Tuning a minibinder against a colicin D immunity domain protein

How do you cover a greasy patch of protein surface and also satisfy the charges around it? That was the problem posed by a colicin D immunity protein domain-containing protein from a Bacillota bacterium. Its largely helical site mixed leucine, methionine and aromatic side chains with small serines, and set basic and acidic residues among them. A partner had to match both the shape and the pattern of charge.

The target sequence, possibly a single domain of the protein, was: MSNREEILNLFRKILSSLLCISMETSDKHLKEKSLKYINEFENEYKSYYNLKKYFISNISEIVDFCNECYEDKDVFDYAEDVEYGLRELVNLSNKKGNN

The starting minibinder, 84 residues long, was: MDEEEFLEKILKIVKKSKNDGNDEEDKEELRKVLKENEDLLSDDIFGEIYLLMRDEGVPDPIMNVFLSYLRGYFRRKRRRRRRR

Predicted structure:
């Protein structure tokens, strides 16, 4: 599997975890933010470059959102999966030979 | 059935459901395909199916069947992690 395919799989895993946050949280704020990120994902996913740029540009904000989720007993595990996916995205994006 | 055949089957149901007005029949067909292929389901496959459904613009009843499966999958995964 190429680095591009690995990154695409990470995006899909992040999306699945965000969907779970949106469905399981009883906190209106967390639900609205997760749906925002899901919608922005939907707008960008047809271009690999645009989707990757979106996540790299917004990684701080999305990590801050994950930190908010860690206090919610219903979704903290899903937020861990989102943050893990983001860290792996950075790792794969920084490797030599990855264009 | 392999992943490619599974996803093609999902896509066929999804495309049919947009235009045929048979929501109850299409819901049952989707449930059956998901249940028969639970061994192929994973975090990235759920994400891929979600995007297929959004891109095609499926009716809400069809999307809700899929989201129910996704929710159940992750609830079972969450319980396994917490048992240690």
């Amino acid at each position: 599997m190429s680095n591009r395919e690995e990154i695409l799989n990470l995006f899909r895993k992040i999306l699945s975890s965000l969907l779970c946050i949106s469905m399981e949280t009883s906190d209106k704020h967390l639900k609205e933010k997760s749906l925002k990120y899901i919608n922005e994902f939907e707008n960008e996913y047809k271009s690999y470059y645009n989707l990757k740029k979106y996540f790299i540009s917004n990684i701080s904000e999305i990590v801050d959102f994950c930190n908010e989720c860690y206090e919610d007993k219903d979704v903290f595990d899903y937020a861990e999966d989102v943050e893990y996916g983001l860290r792996e995205l950075v790792n794969l994006s920084n490797k030599k030979g990855n264009n | 059935m392999d992943e490619e055949e599974f996803l093609e089957k999902i896509l066929k149901i999804v495309k049919k459901s947009k235009n045929d007005g048979n929501d109850e029949e299409d819901k049952e067909e989707l449930r059956k395909v998901l249940k028969e292929n639970e061994d192929l389901l994973s975090d990235d496959i759920f994400g891929e199916i979600y995007l297929l459904m959004r891109d095609e613009g499926v009716p809400d009843p069809i999307m809700n069947v899929f989201l129910s499966y996704l929710r159940g999958y992750f609830r079972r995964k969450r319980r396994r992690r917490r048992r240690r």

Every structure here was predicted and every outcome computed from the modelled interface, so nothing was measured.

The binder met the target with its third and fourth helices. Helix 3 laid Tyr50 and Leu51 on the hydrophobic surface around target Leu15, while helix 4 covered target Cys20 and Met23 and offered arginines to nearby acids. Each mutant was made from, and compared with, the best design up to that point, which I'll call the current lead.

Gly47→Ala, in helix 3, was computed to be unfavorable. The glycine had made a backbone hydrogen bond to target Ser16. Alanine lost that bond and rested against target Arg12 and Leu15 instead, and although binder Glu48 gained a salt bridge to that arginine, binder Leu70 came off target Cys20. Glycine lets helices approach very closely, so even a methyl group may have disturbed the fit.

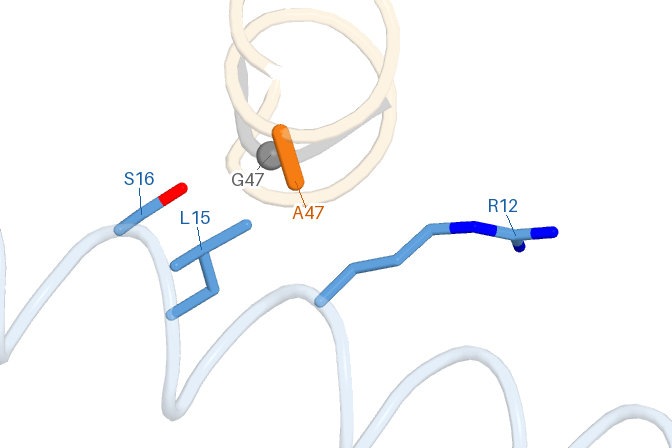
Gly47→Ala is shown with the old residue in gray, the new one in orange, and target Arg12, Leu15 and Ser16 in blue. Each close-up shows one of several predicted models, with close polar atoms joined by dashes; the text counts only contacts that most of the models share.

With Glu48→Asp, the modelled interaction got much weaker. This helix 3 glutamate had lain against target Arg12, whereas the mutant could not be placed on the target with confidence. Aspartate keeps the charge and is one methylene shorter, which suggested that charge alone was not enough here.

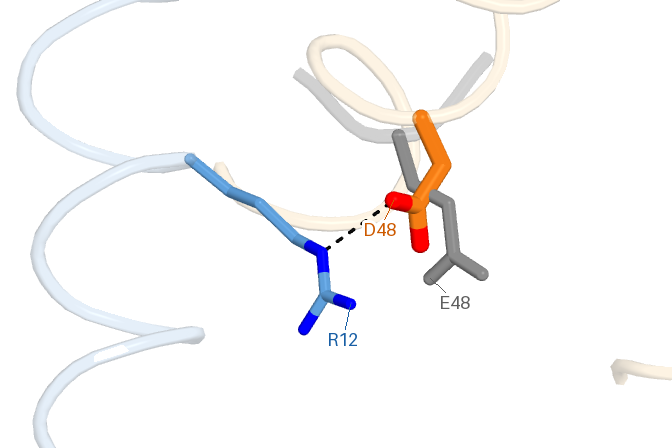
Glu48→Asp is shown beside target Arg12.

Tyr50→Asp was predicted to be very harmful. From helix 3, the tyrosine had touched target Leu15, Leu19, Ile38 and Glu42, and had hydrogen-bonded to that glutamate. The mutant had no reliable binding geometry. Presumably a small carboxylate could not cover the hydrophobic surface, and would also have been repelled by the glutamate.

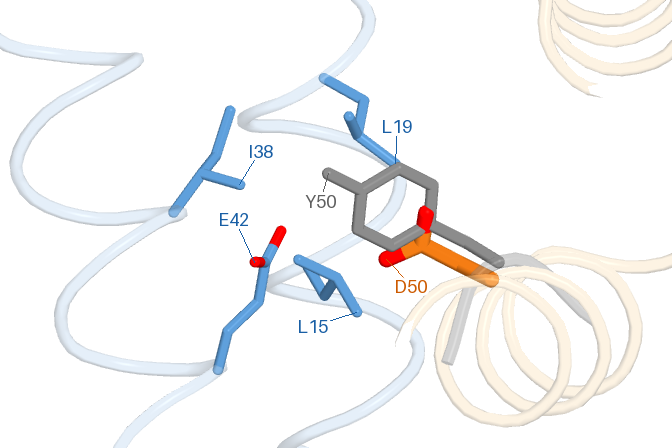
Tyr50→Asp is overlaid on the earlier design's pose, with target Leu15, Leu19, Ile38 and Glu42.

Near the end of helix 4, Arg81→His weakened the modelled interaction. The arginine had formed a salt bridge with target Asp81, but histidine found no lasting partner, probably because it is shorter and mostly uncharged. Next door, binder Arg82 also lost its contact with target Phe76 and its hydrogen bond to the backbone of target Lys73.

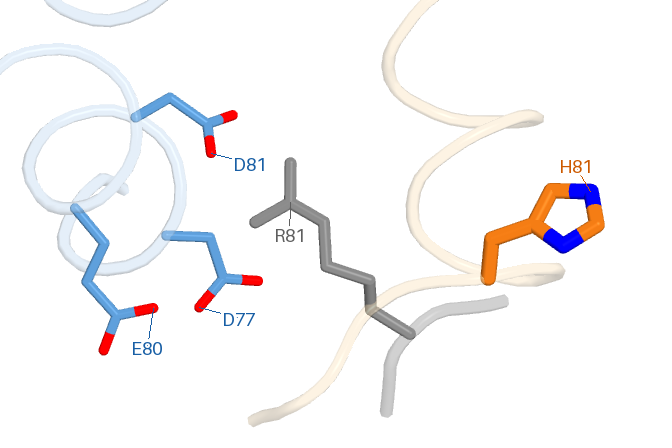
Arg81→His is shown with target Asp77, Glu80 and Asp81.

Leu67→Lys was computed to be favorable, and this mutant became the current lead. Both side chains leaned from helix 4 onto target Met23, and the only other difference was that binder Arg82 lost its hydrogen bond to the backbone of target Lys73. Lysine can pack with its carbon chain while leaving its charge in water, which may have suited this spot, but the contacts did not explain the gain.

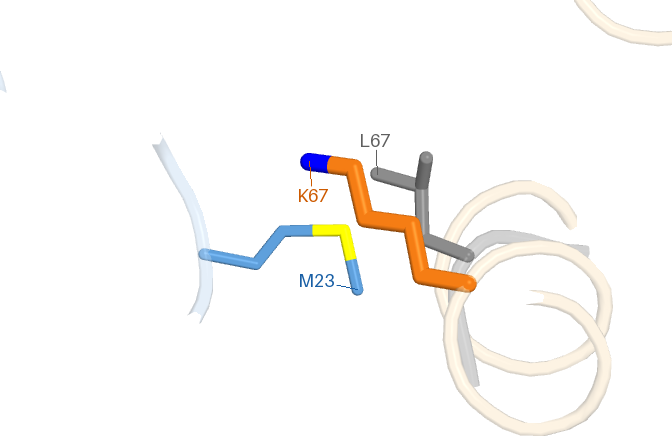
Leu67→Lys is shown next to target Met23.

Gly47→Ala, now alongside Lys67, was predicted to be strongly harmful. The backbone hydrogen bond to target Ser16 disappeared again, and alanine touched only target Arg12. Binder Asp43 no longer sat near the like charge of target Asp81, but any relief from that was apparently too small to compensate.

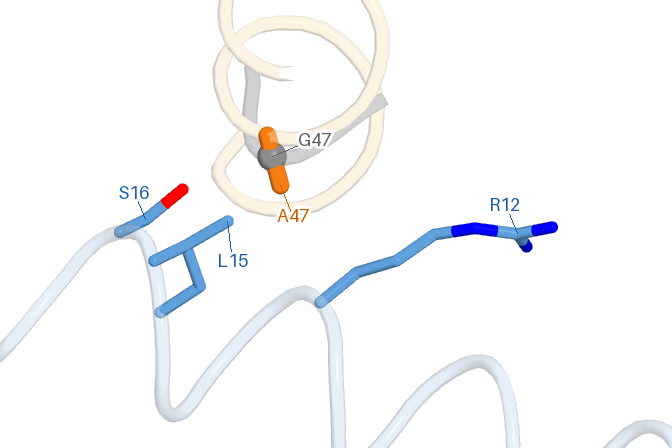
Gly47→Ala is shown among target Arg12, Leu15 and Ser16.

Asp55→Glu was predicted to be harmless but brought no gain, so the current lead kept its aspartate. Either acid on helix 3 hydrogen-bonded to target Tyr45 and formed a salt bridge with target Lys46. There seemed to be enough slack here to absorb an extra methylene.

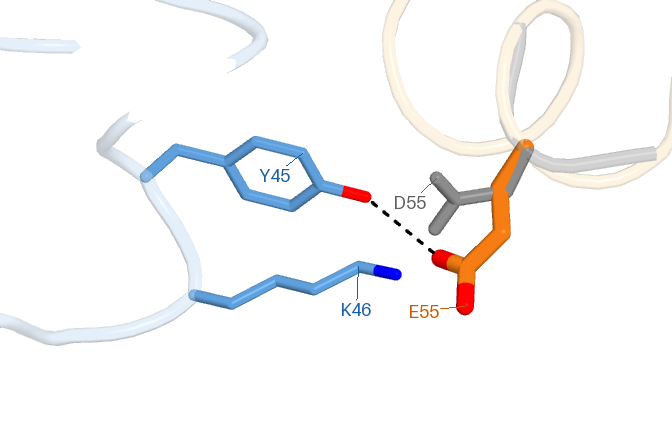
Asp55→Glu is shown with target Tyr45 and Lys46.

With Phe74→Met, the modelled interaction got stronger, and the mutation joined Lys67 in the current lead. From helix 4, methionine touched target Ser16, Cys20 and Tyr78, just as the ring had, while binder Arg78 picked up contact with target Asp74. A flexible thioether chain may have followed this surface better than a rigid ring.

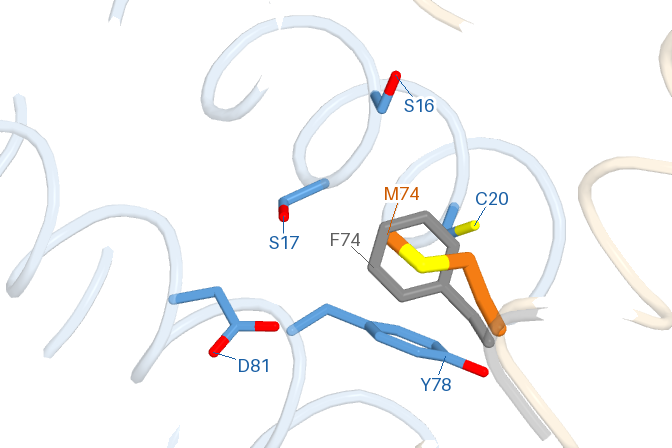
Phe74→Met is shown with target Ser16, Ser17, Cys20, Tyr78 and Asp81.

On the lead carrying Lys67 and Met74, Gly47→Ala was computed to be highly unfavorable. Where glycine had held its backbone hydrogen bond to target Ser16, the alanine mutant yielded no trustworthy complex. The same direction of change in three backgrounds argued that there was little room for a side chain.

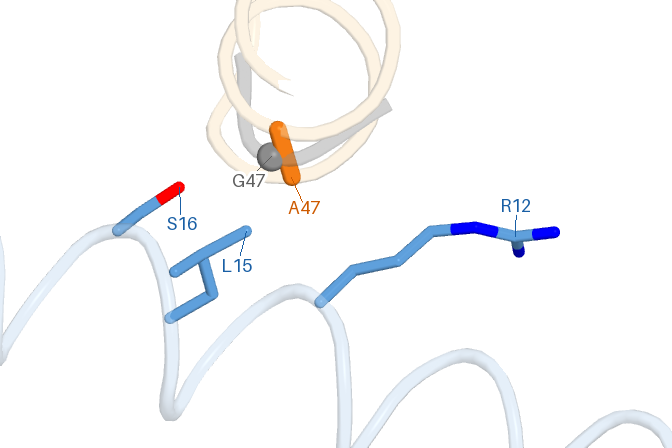
Target Arg12, Leu15 and Ser16 are drawn around Gly47→Ala.

Arg78→Tyr left the modelled interaction essentially unchanged and was not kept. The helix 4 arginine had hydrogen-bonded to the backbone of target loop residues Lys73 and Asp74, and had lain against target Asp74 and Asp77. The new tyrosine settled on the target's Asp77, Tyr78 and Asp81, with a hydrogen bond to Asp81, while binder Arg71 slipped off target Met23. One set of contacts had apparently been traded for another of similar worth.

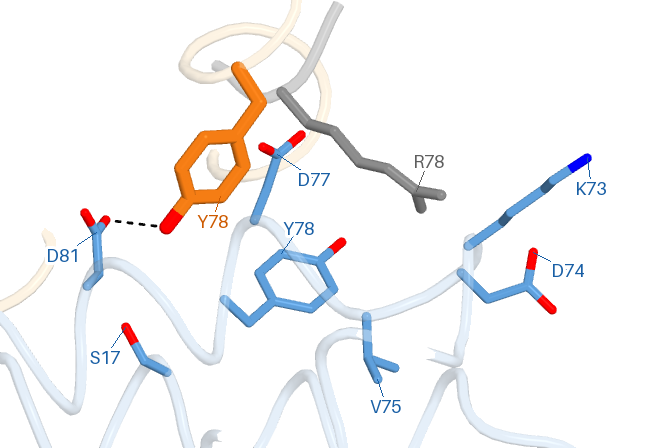
Binder Arg78→Tyr is shown with target residues including Lys73, Asp74, Asp77, Tyr78 and Asp81.

Asp44→Glu + Arg71→Lys was predicted to be helpful, and both mutations entered the current lead. On helix 3, the aspartate had been touching target Lys13, and the longer glutamate reached target Asn9 as well. On helix 4, lysine kept the arginine's packing against target Met23 and Glu24 but lost the salt bridge to Glu24. Binder Met74 and Arg78 also shed some contacts. The added reach may have helped, but neither mutation was tested alone, so the credit belonged to the pair.

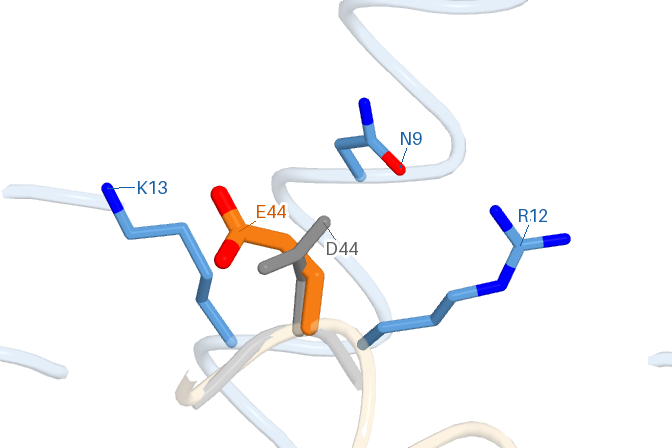
Asp44→Glu is shown with target Asn9, Arg12 and Lys13.

Glu44→Asn + Arg75→Leu made the modelled interaction far weaker. Asparagine kept the contacts with target Asn9 and Lys13, reached target Arg12, and hydrogen-bonded to Asn9 and Arg12. On helix 4, however, the arginine's salt bridge to target Glu24 gave way to a leucine that only grazed target Tyr78. Losing that bridge was a plausible cause, though the loss of negative charge near the target's basic residues could have contributed too.

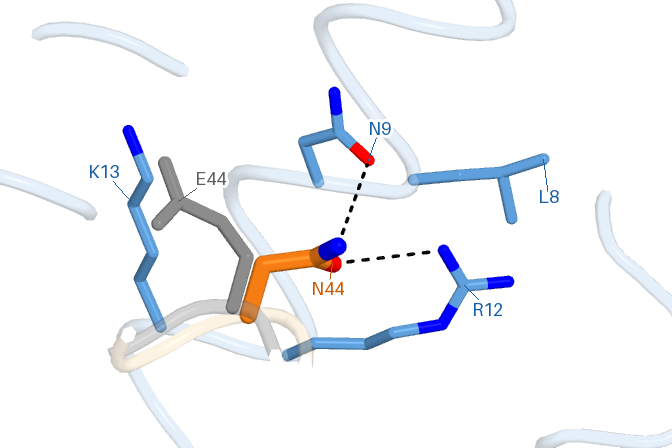
Glu44→Asn is shown with target Leu8, Asn9, Arg12 and Lys13.

Leu70→Tyr was computed to be very unfavorable. This helix 4 leucine had sat on target Leu19, Cys20 and Met23. Tyrosine kept those neighbors and added hydrogen bonds to the side chain and backbone of target Ser16. Farther along, though, binder Arg81 lost its salt bridge to target Asp81, and binder Arg82 left target Phe76. The bulkier ring may have won its local contacts by shifting the rest of the helix.

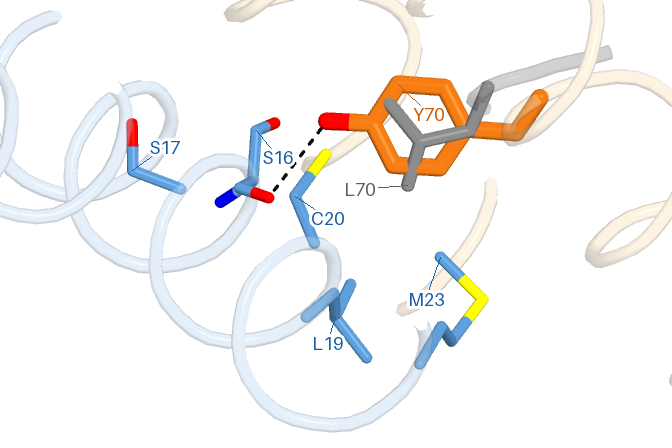
Leu70→Tyr is shown with target Ser16, Ser17, Leu19, Cys20 and Met23.

Glu48→Asp, repeated on the current lead, was again predicted to be very harmful. This time aspartate kept the contact with target Arg12 and even formed a salt bridge to it. Helix 4 changed partners, as binder Lys77 and Arg78 gained bridges to target Asp81 and Asp77, respectively, while binder Arg82 let go of target Phe76 and Asp77. These contacts did not account for so large a drop. Aspartate's shorter reach or lower helix propensity might explain both results at this position.

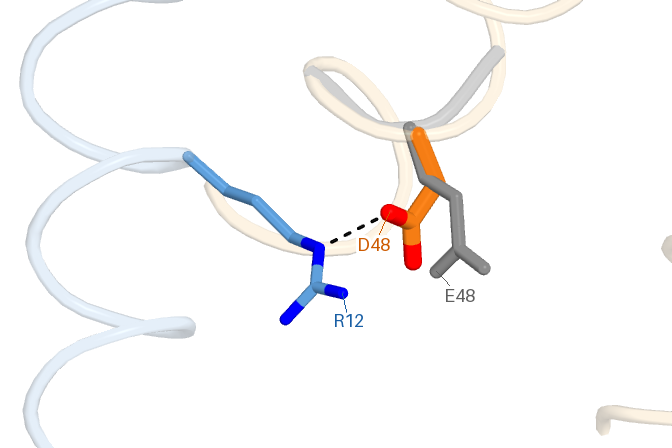
Target Arg12 is drawn next to Glu48→Asp.

With Met53→Ala, the modelled interaction became much weaker. Neither side chain at this helix 3 position touched the target consistently. Elsewhere, binder Leu70 gained contact with target Ser16 and binder Arg82 lost target Phe76, which hardly explained the size of the effect. The methionine may have been supporting the binder's own helical packing.

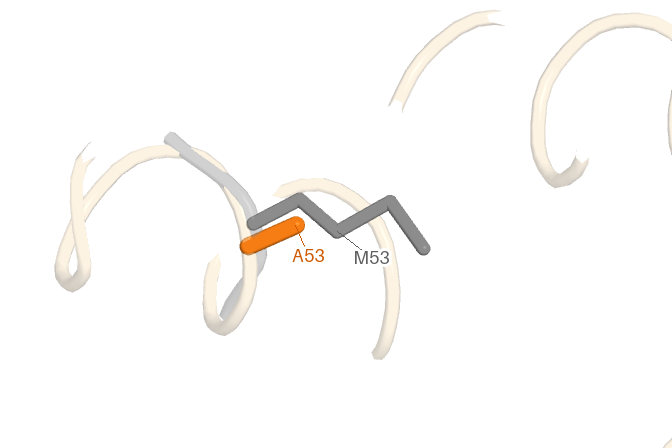
Met53→Ala is shown with no target residue near enough to draw.

Phe46→Ile, also in helix 3, was computed to be strongly unfavorable. The phenylalanine had only brushed target Ser16, yet with isoleucine no dependable bound arrangement emerged. That suggested a structural role for the ring, perhaps in positioning the neighboring binder Gly47, which a smaller, beta-branched side chain could not fill.

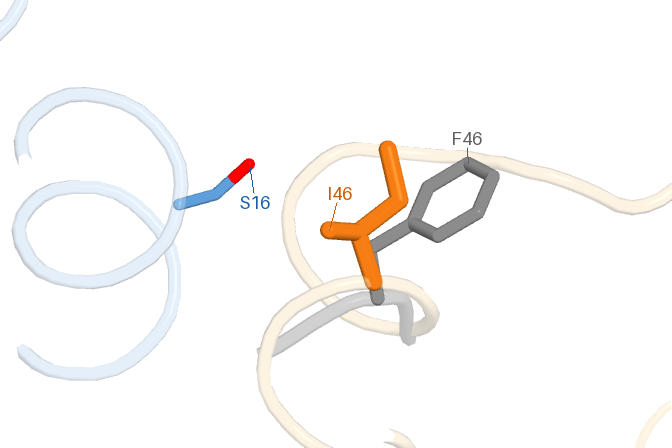
Phe46→Ile is shown beside target Ser16.

Arg54→Tyr + Arg75→Leu was predicted to be highly harmful. On helix 3, tyrosine still lay against target Glu42 but could not replace the arginine's salt bridge. On helix 4, leucine again gave up the bridge to target Glu24 for a glancing touch on target Tyr78. Binder Tyr50 lost target Ile38, and new bridges from binder Lys71 to target Glu24 and from binder Lys77 to target Asp81 did not compensate. Arg75→Leu had now appeared in two poorly rated pairs, which made it a suspect without isolating its effect.

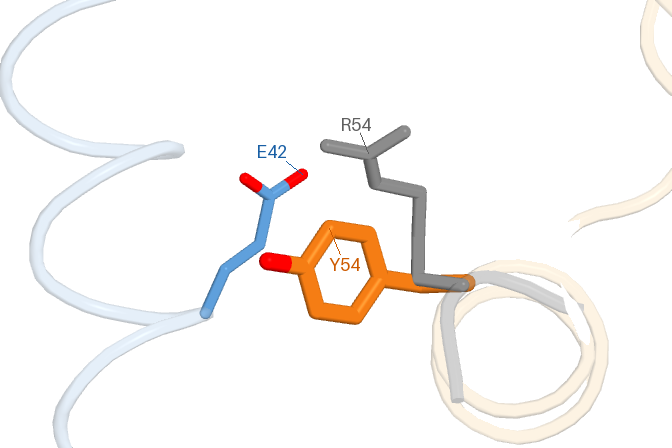
Arg54→Tyr is shown with target Glu42.

The best design overall therefore carried Asp44→Glu + Leu67→Lys + Arg71→Lys + Phe74→Met. Its interface was predicted with confidence, and its modelled interaction was far stronger than that of the start.

Its sequence was: MDEEEFLEKILKIVKKSKNDGNDEEDKEELRKVLKENEDLLSDEIFGEIYLLMRDEGVPDPIMNVFKSYLKGYMRRKRRRRRRR

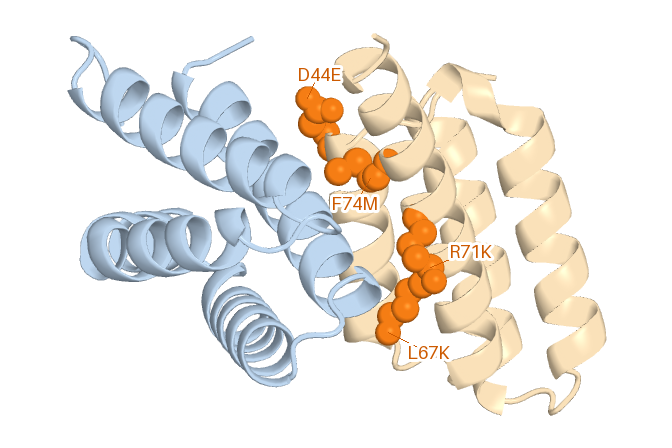
The whole final complex is shown with the target in pale blue, the binder in pale orange, and the side chains that differ from the start as orange spheres.

So what did this target want from a binder? On helix 3, the predictions favored Gly47 against target Ser16, and Tyr50 across target Leu15, Leu19 and Ile38 with a hydrogen bond to target Glu42. Binder Leu51, never varied, completed that hydrophobic cover. Around it, the preferred design placed Glu44 by target Asn9 and Lys13, Glu48 on target Arg12, and Arg54 on target Glu42, while either acid served at position 55 opposite target Lys46.

On helix 4, the predictions favored nonaromatic, hydrophobic Leu70 and Met74 around target Cys20, with Lys67 on target Met23. Binder Lys71 lay there too, though it was tested only together with Glu44. Binder Arg75, Arg81 and Arg82 paired with target Glu24, Asp81 and Asp77, respectively, and position 78 accepted arginine or tyrosine.

The predictions argued against alanine at binder position 47, aspartate at 48 or 50, tyrosine at 70, histidine at 81, and both pairs that removed Arg75. They also favored keeping binder Phe46 and Met53, although those side chains made little or no contact with the target.